The target is an Asp23/Gls24 family envelope stress response protein from Tissierellia bacterium, or possibly one domain of it. Structures and effects on binding here are all computed, not measured, and reflect how a structure prediction model judges the interface.

Target sequence: MSIELNNKYGSIVISPEIIAEVAMKATTQCYGVIGLTAKPAKSFAGLLKPIKGVGVIDSPDGITLDLYVIIQYGVNMVAVAENIMDSVRFQIEHQLSLPVRDVNVHIEQVRVSQ

Starting binder, a 70-residue minibinder: NEEEEEKGKIEVEGEVVVNDADGTKDRIYFNYPGEAEDEEELEEAEAAAEEMREAMEEAREKAERRRRRQ

A model of the two together, with the target as the first chain:
């Protein structure tokens, strides 16, 4: 049985911790991203607790990722968010061979990087 | 009645779908006023909220233009 990791997700073989780590690293390498926050401002009953600032939702159609980011003041926020989406989707699909459905970016804070 | 209206902080809250391809809907959530820890951060937050509001408008216009071309 190739239940991939120690996560015991039933039919899922890759742990959410590994998924979150790949997504977090891809996100923090994007220009204009100061970091991720594990404590999002919105607390919705349907949201899972993020791992390293990454929410991971598994479904039959693929995984959905929610990235809770802190953006540098003065950058083009839309462009940064779209770059995050592209980079994270690419890295998850390339490194983990997992289908990705949605990549959502939650802009939680804007900070001056000085 | 000025106190209950923290100018613009709650108002920069929104959701814009920026990629709407077959079954995929990537979204930007703007949820700005959540975590100012002191007064200086709050003032900086107000300035950033104005930029975020403009970014949200840009995202919505871009998404609307993309949808019309589909």

The binder lays its third strand alongside the target strand running from Asp102 to Ile107, pairing backbone to backbone. On this binder strand, Asp26 forms a salt bridge with target Arg89, and Ile28 nestles among target Val78, Ala81 and Ile107. The binder's helix covers neighbouring ground, including target Tyr73, Met77 and Val110.

Every change below is to the binder, and each mutant is built from and compared with the incumbent, the best design so far.

What happens with Glu35→Ile, Ala55→Val and Glu58→Pro together? Glu35 has no steady partner on the target. In the helix, Ala55 rests against target Met77, and Glu58 grazes target Asn76 and Val78.

Result: The modelled interaction gets weaker, and the starting design stays. Val55 meets target Val78 instead, while Ile35 and Pro58 make no lasting contact. Binder Met52 and Asn31 lose their hold on target Ile107, and binder Glu51 leaves target Tyr73. Proline lacks the backbone NH a helix needs, so distortion is plausible, though this mutant does not isolate it.

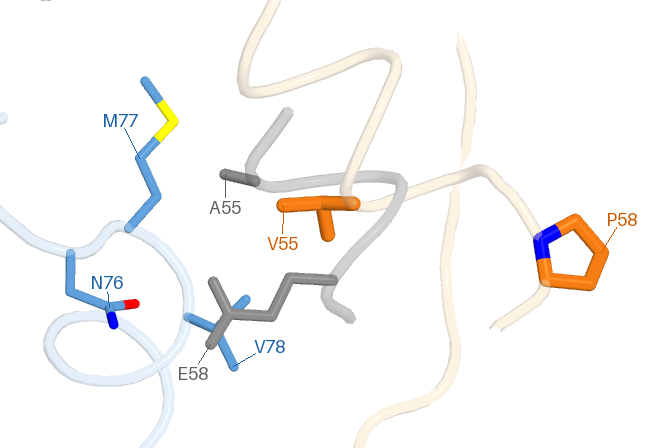
Ala55→Val and Glu58→Pro near target Asn76, Met77 and Val78, with old side chains gray, new ones orange and target residues blue. In every panel, a dashed line is a polar contact in that particular model; the discussion ignores those that don't recur across predictions.

How does the binder take Gly23→Asp, Arg27→His and Ile28→Val? Gly23, in a loop, hydrogen-bonds through its backbone to target Arg101. Arg27 pairs with the target strand and forms a salt bridge to its Asp102, while Ile28 sits in the hydrophobic patch around target Val78.

Result: The predicted interaction is far weaker, with no reliable placement of the binder, so the mutant is dropped. Losing a flexible glycine, a positive charge and some hydrophobic bulk at once may be too much, but their shares cannot be separated.

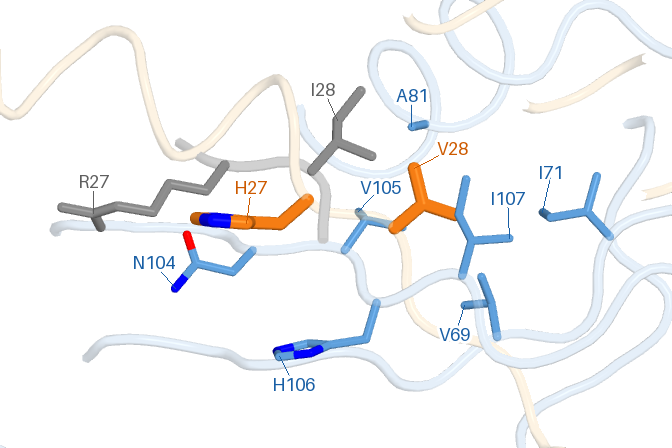
Arg27→His and Ile28→Val, overlaid on the earlier design's pose, near target Ala81, Asn104, Val105 and Ile107.

What follows from Thr24→Arg, Ala48→Val and Glu51→Ala? Thr24, early in the third strand, hydrogen-bonds to the backbone of target Arg101. In the helix, Ala48 touches target Val110 and Glu51 lies against target Tyr73.

Result: The modelled interaction gets stronger, and all three changes enter the incumbent. Arg24 forms a salt bridge with target Glu93, despite nearing the like charge of target Arg89. Val48 reaches both Tyr73 and Val110 on the target, Ala51 only brushes the surface, and binder Glu44 now meets target Val112. Fuller hydrophobic contact and the new charge pair could each contribute.

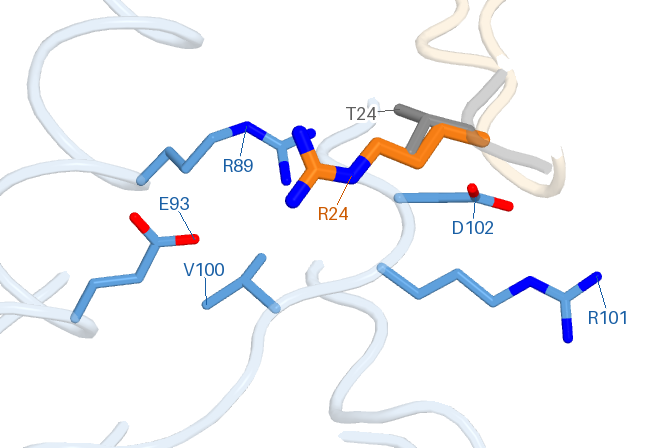
Thr24→Arg beside target Arg89, Glu93 and Arg101.

What does Glu13→Leu do? Glu13, on the second strand, leans against target Lys42 and forms a salt bridge with it.

Result: Predicted binding stays about level, and the incumbent stands. Leu13 cannot pair charges and hardly reaches the lysine, while binder Arg24 picks up contact with target Arg101. The salt bridge seems dispensable, as exposed ones often are when water competes for the charges.

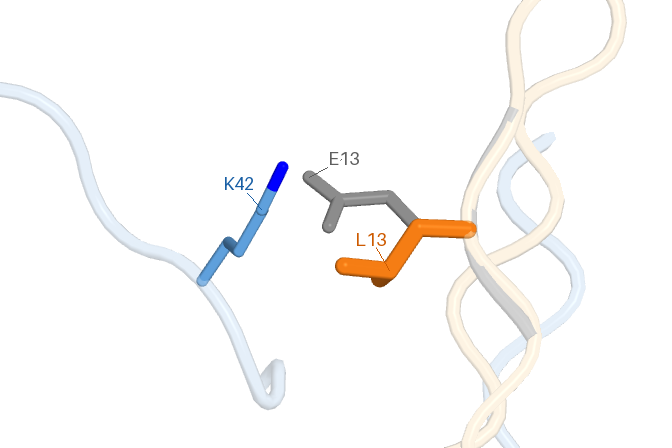
Glu13→Leu next to target Lys42.

What if a charge is reversed with Arg24→Asp? Arg24 lies between an attraction to target Glu93 and a repulsion from target Arg89.

Result: The modelled interaction is essentially unchanged, so Arg24 stays. Asp24 bridges to target Arg89 and touches target Arg101, but sits near the negative target Asp102. Binder Arg27 and Arg66 lose their salt bridges to target Asp102 and Glu82. This patch carries both charges, so either sign probably gains a partner and pays a price.

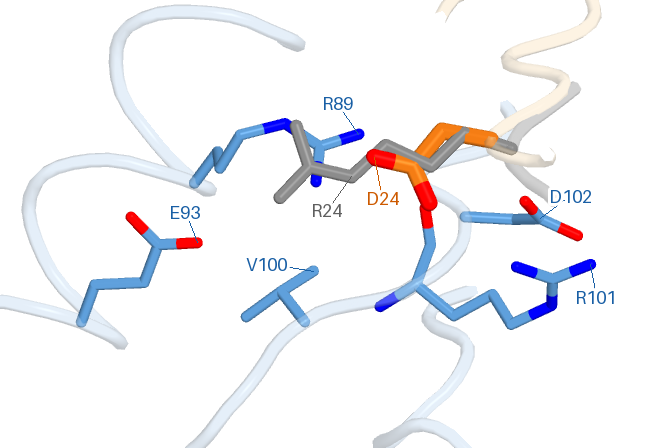
Arg24→Asp among target Arg89, Glu93, Arg101 and Asp102.

How does Tyr29→Ile fare? Tyr29, midway along the third strand, lies across target Asn104 and His106, and its backbone pairs with target Val105 and Ile107.

Result: A stronger modelled interaction makes this mutant the incumbent. Ile29 keeps the same partners. Nearby, binder Arg27 gains a backbone pairing with target Val103 and now bonds to target Asn104 through its side chain, while binder Asp26 is no longer close to the like charge of target Asp102. Isoleucine branches near the backbone and favors strands, so it may help the two strands align.

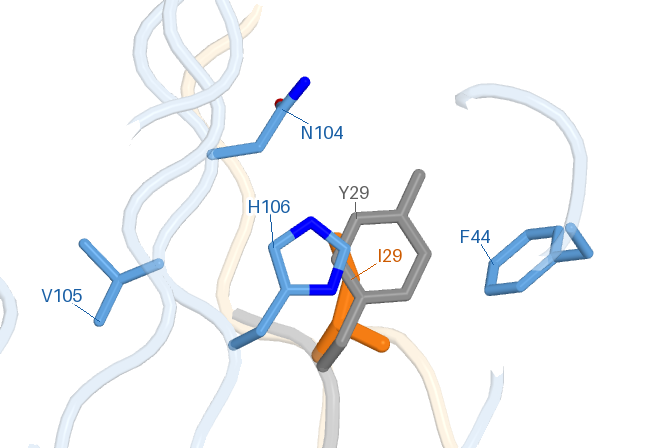
Tyr29→Ile with target Phe44, Asn104, Val105 and His106.

What comes of Glu3→Ser? Glu3 is on the binder's first strand and has no regular contact with the target.

Result: The predicted interaction barely moves, and the change is not kept. Ser3 is equally out of contact, which probably explains why losing the charge matters little.

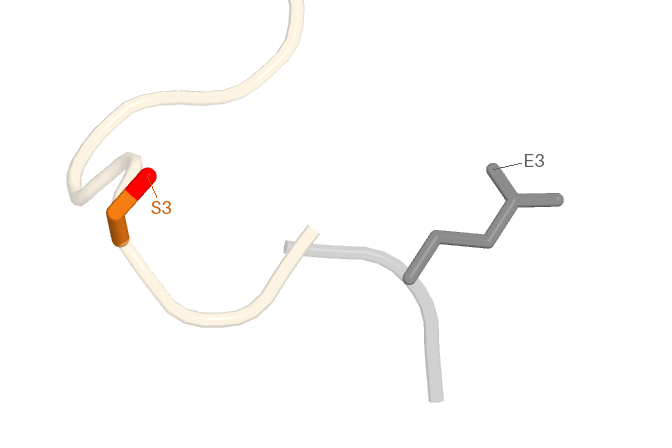
Glu3→Ser, with the old binder overlaid on the new pose and no target residue close enough to draw.

What about Val18→Phe? Val18, on the second strand, rests against Met85 in a target helix.

Result: Modelled binding is much the same, and Val18 remains. Phe18 gives up the methionine contact and only skims target Glu82. The ring appears to be tolerated without finding a pocket to fill.

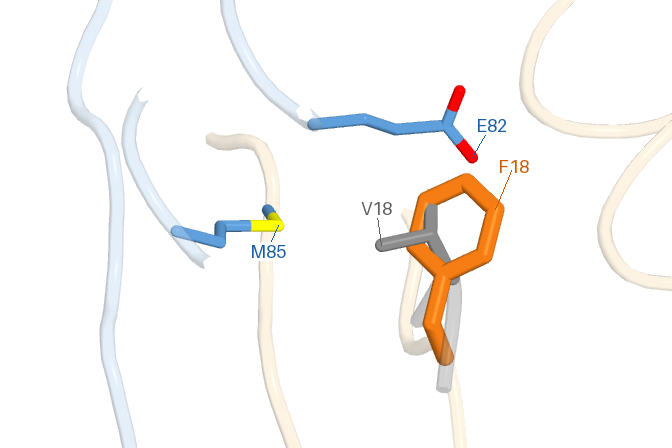
Val18→Phe near target Glu82 and Met85.

What is the effect of Tyr32→Leu? Tyr32, late in the third strand, lightly touches target Ile107 and Glu108.

Result: The modelled interaction gets weaker, so the tyrosine stays. Leu32 has no steady target contact. Such faint lost contacts hardly explain the drop; the aromatic ring may also support the binder's own structure.

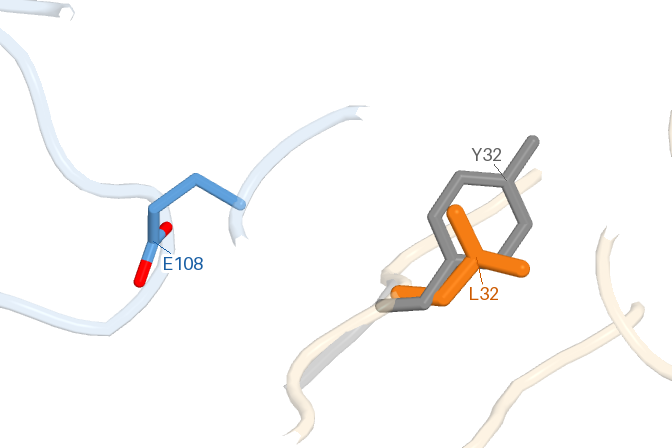
Tyr32→Leu beside target Glu108.

What happens when Tyr32→Leu comes with Lys9→Arg and Arg65→Glu? Tyr32 again starts at the fringe of target Ile107 and Glu108. Neither Lys9 on the second strand nor Arg65 in the helix holds the target.

Result: Predicted binding again falls, and the incumbent holds. Leu32 just grazes target Glu108, while Arg9 and Glu65 stay out of contact. The leucine cost something by itself, so it is the likeliest cause here too.

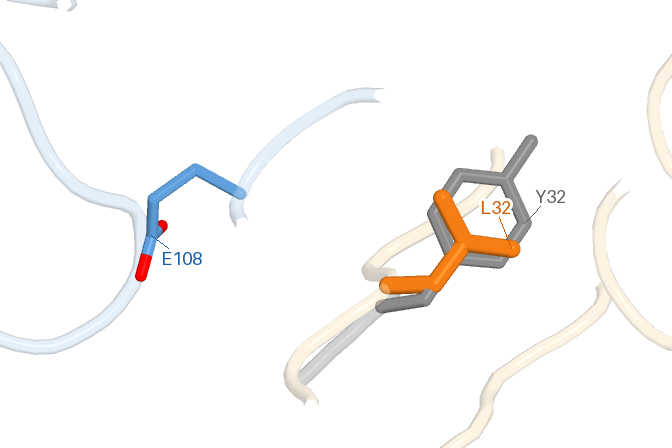
Tyr32→Leu, as modelled in this mutant, near target Glu108.

What does removing a side chain with Arg27→Gly do? Arg27 forms a salt bridge with target Asp102, lies against and hydrogen-bonds to target Asn104, and pairs its backbone with target Val103 and Val105.

Result: The mutant's modelled interaction is weaker, and Arg27 is retained. Gly27 keeps backbone bonds to target Asn104 and Val105, but the salt bridge and Val103 pairing go. Binder Ile28 gains contact with target Met85, evidently not enough to compensate. Glycine's flexibility may also loosen the strand.

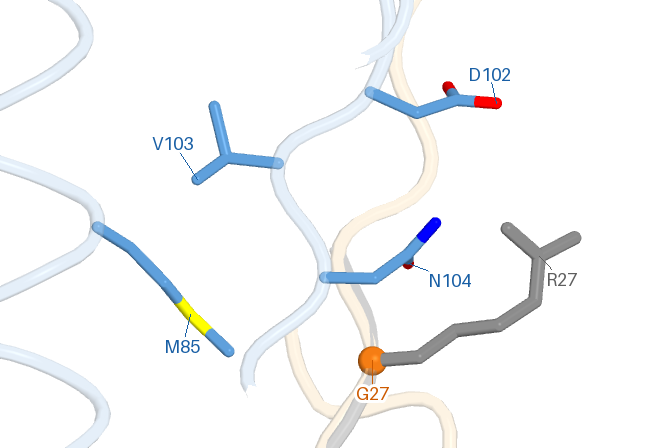
Arg27→Gly with target Met85, Asp102, Val103 and Asn104.

How do Lys25→Arg, Asp26→Trp and Arg27→Tyr work together? Lys25 bonds through its backbone to target Asp102. Asp26 touches target Met85, bridges to target Arg89 and hydrogen-bonds to the backbone of target Val103. Arg27 holds target Asp102 and Asn104.

Result: The modelled interaction gets much weaker, and none of the changes is kept. Arg25 sits near the like charge of target Arg101. Trp26 lies against target Met85 and Val103, and Tyr27 against target Asn104, but both salt bridges vanish. Binder Val18, Ile28 and Ile29 also shed contacts. Aromatic bulk seems a poor substitute for matched charges here.

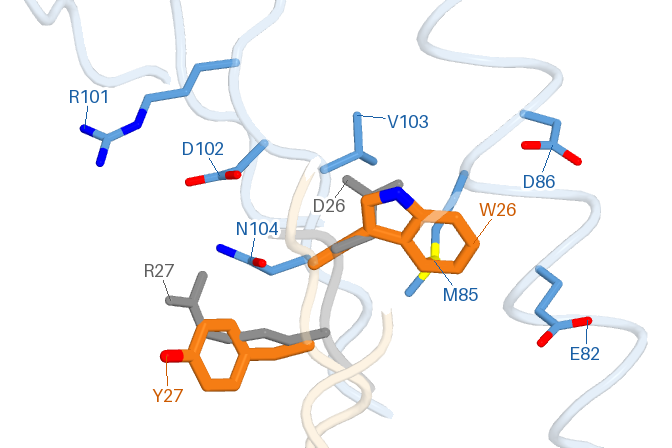
Asp26→Trp and Arg27→Tyr near target Met85, Asp102, Val103 and Asn104.

Where do Glu2→Asn, Pro33→Asn and Lys62→Leu lead? Glu2 is clear of the target, and Pro33, at the far end of the third strand, brushes target Ala41 and Glu108. Lys62, in the helix, lies against target Glu82 in a salt bridge.

Result: The predicted interaction strengthens, and this mutant becomes the incumbent. Neither asparagine makes a steady target contact, and Leu62 only lightly meets target Val78 and Glu82. The contacts do not explain the gain. Replacing proline may ease the strand's geometry, but no change was tested alone.

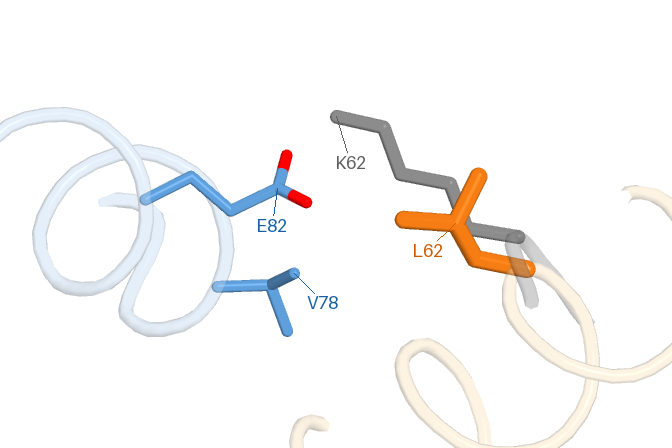
Lys62→Leu beside target Val78 and Glu82.

What results from Asp26→Glu, Val48→Thr and Met52→His? Asp26 engages target Met85, Arg89 and Val103. In the helix, Val48 touches target Val110 and Met52 touches target Ile107.

Result: Modelled binding weakens, leaving the incumbent in place. Glu26 keeps its predecessor's partners but crowds the negative target Asp102, and binder Arg27 loses that salt bridge and its pairing with target Val103. Thr48 still meets target Val110, and His52 moves there from Ile107. The longer acid could disturb the strand, and the more polar helix face could suit its hydrophobic partners less well.

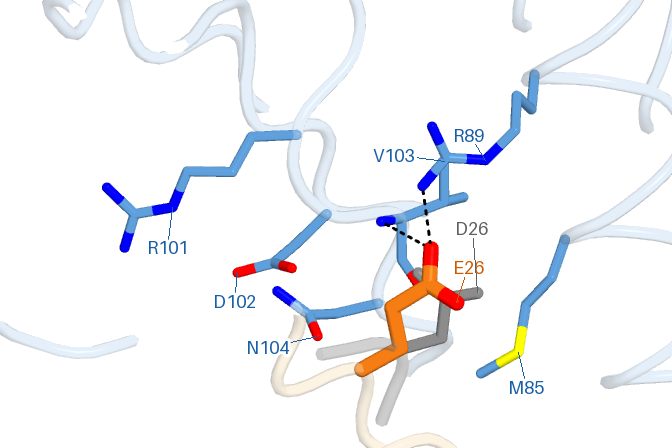
Asp26→Glu among target Met85, Arg89, Asp102 and Val103.

How does the design respond to Val18→Leu, Phe30→Arg and Glu58→Gln? Val18 contacts target Met85, and Phe30, on the third strand, presses against target Ile107. Glu58 hydrogen-bonds to target Asn76 and lies against target Val78.

Result: The predicted interaction is far weaker and the binder's position becomes uncertain, so the mutant is discarded. Putting a charge where a ring met a hydrophobic side chain makes Arg30 the main suspect, particularly since position 18 tolerated phenylalanine. That remains an inference.

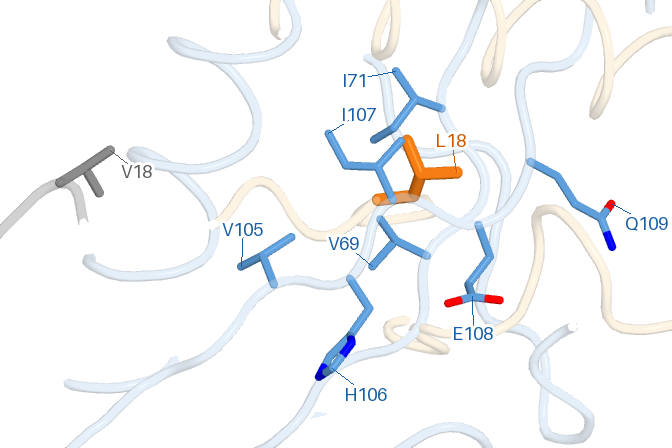
Val18→Leu, overlaid on the earlier design's pose, near target Val105, His106 and Ile107.

What do Glu11→Ser, Arg24→Thr and Ala51→Lys bring? Glu11, on the second strand, has no steady target partner. Arg24 now lies against the like-charged target Arg89, and Ala51 skims target Tyr73 and Met77.

Result: There is little change in the modelled interaction, and the incumbent continues. Ser11 makes no contact, Thr24 regains its bond to the backbone of target Arg101, and binder Lys51 and Val48 both meet target Tyr73. Unless effects cancel, this suggests that Arg24 and Ala51 are not essential to the earlier gain.

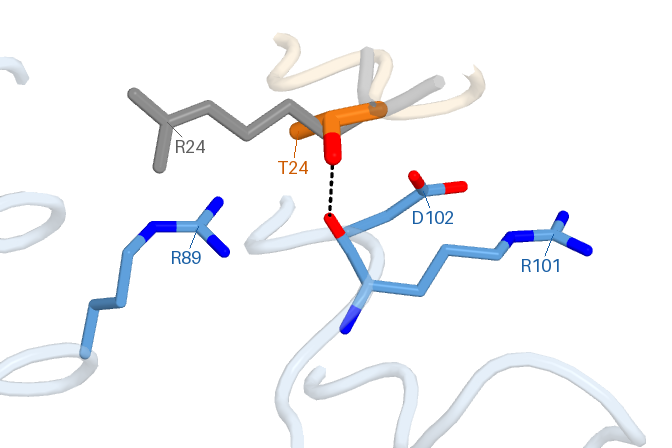
Arg24→Thr with target Arg89, Arg101 and Asp102.

What about Arg24→Glu, Asp26→Ile and Ile29→Ser? Arg24 sits against target Arg89, with which Asp26 forms a salt bridge while also holding target Met85 and Val103. Ile29 covers target Asn104 and His106.

Result: Predicted binding drops sharply, and the changes are set aside. Glu24 and Ile26 have no steady target contact, and binder Lys25 and Arg27 both release target Asp102. Ser29 keeps the backbone pairing and hydrogen-bonds to target His106, but leaves Asn104. The early part of the strand seems to peel away. Since position 24 accepted an acid before, losing Asp26 or Ile29 is the likelier cause.

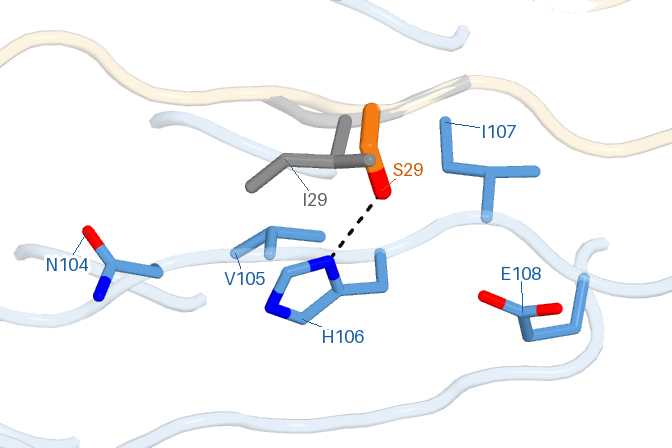
Ile29→Ser along the target strand from Asn104 to Glu108.

What happens with Glu11→Val, Asn19→Glu and Ala45→Asp? Glu11 on the second strand and Ala45 in the helix have no steady target contact. Asn19, also on the second strand, grazes target Glu82 and Met85.

Result: The modelled interaction gets weaker, and the incumbent is kept. None of the new residues holds the target. Binder Val18 leaves target Met85, binder Ile28 shifts from target Val78 to Met85, and binder Arg27 loses a hydrogen bond to target Asn104. Repulsion between Glu19 and target Glu82 is one possible cause, and an effect on the binder's fold is another.

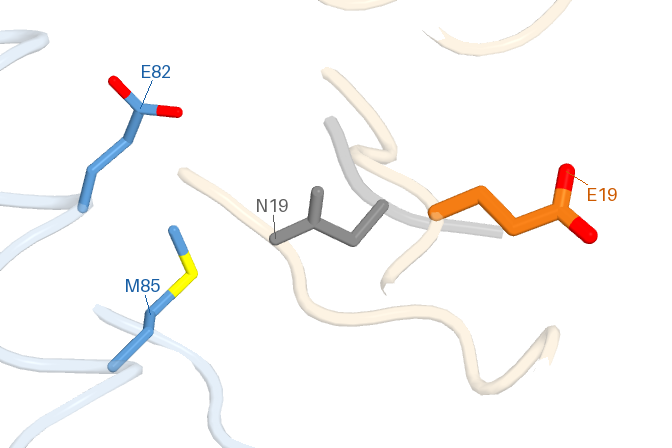
Asn19→Glu near target Glu82 and Met85.

The best design overall carries Glu2→Asn, Thr24→Arg, Tyr29→Ile, Pro33→Asn, Ala48→Val, Glu51→Ala and Lys62→Leu. Its interface is confidently predicted, and its modelled interaction is far stronger than the starting design's.

Final sequence: NNEEEEKGKIEVEGEVVVNDADGRKDRIIFNYNGEAEDEEELEEAEAVAEAMREAMEEARELAERRRRRQ

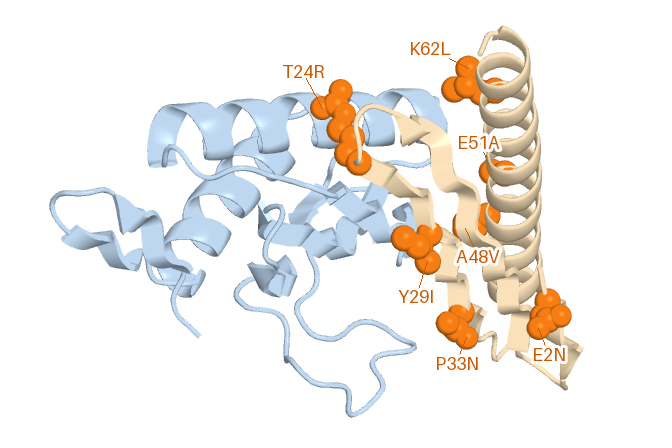
The final complex, with the target pale blue, the binder pale orange and side chains that differ from the start as orange spheres.

For this target, the predictions favor a binder strand, positions 25 to 31, paired along target Asp102 to Ile107. They favor a short acid at binder position 26 for target Arg89, arginine at 27 for target Asp102 and Asn104, and isoleucine over tyrosine at 29. Hydrophobic side chains at 28, 30, 48 and 52 suit the surface formed by target Val78, Ala81, Ile107 and Val110, although their evidence comes from combined changes. Tyrosine is preferred to leucine at 32, while binder positions 3, 13, 18 and 24 allow some latitude.

The predictions disfavor glycine at 27. With less certainty, they also argue against aromatic or hydrophobic replacements for the charges at 26 and 27, proline in the contacting helix, and charged or polar groups facing target Ile107.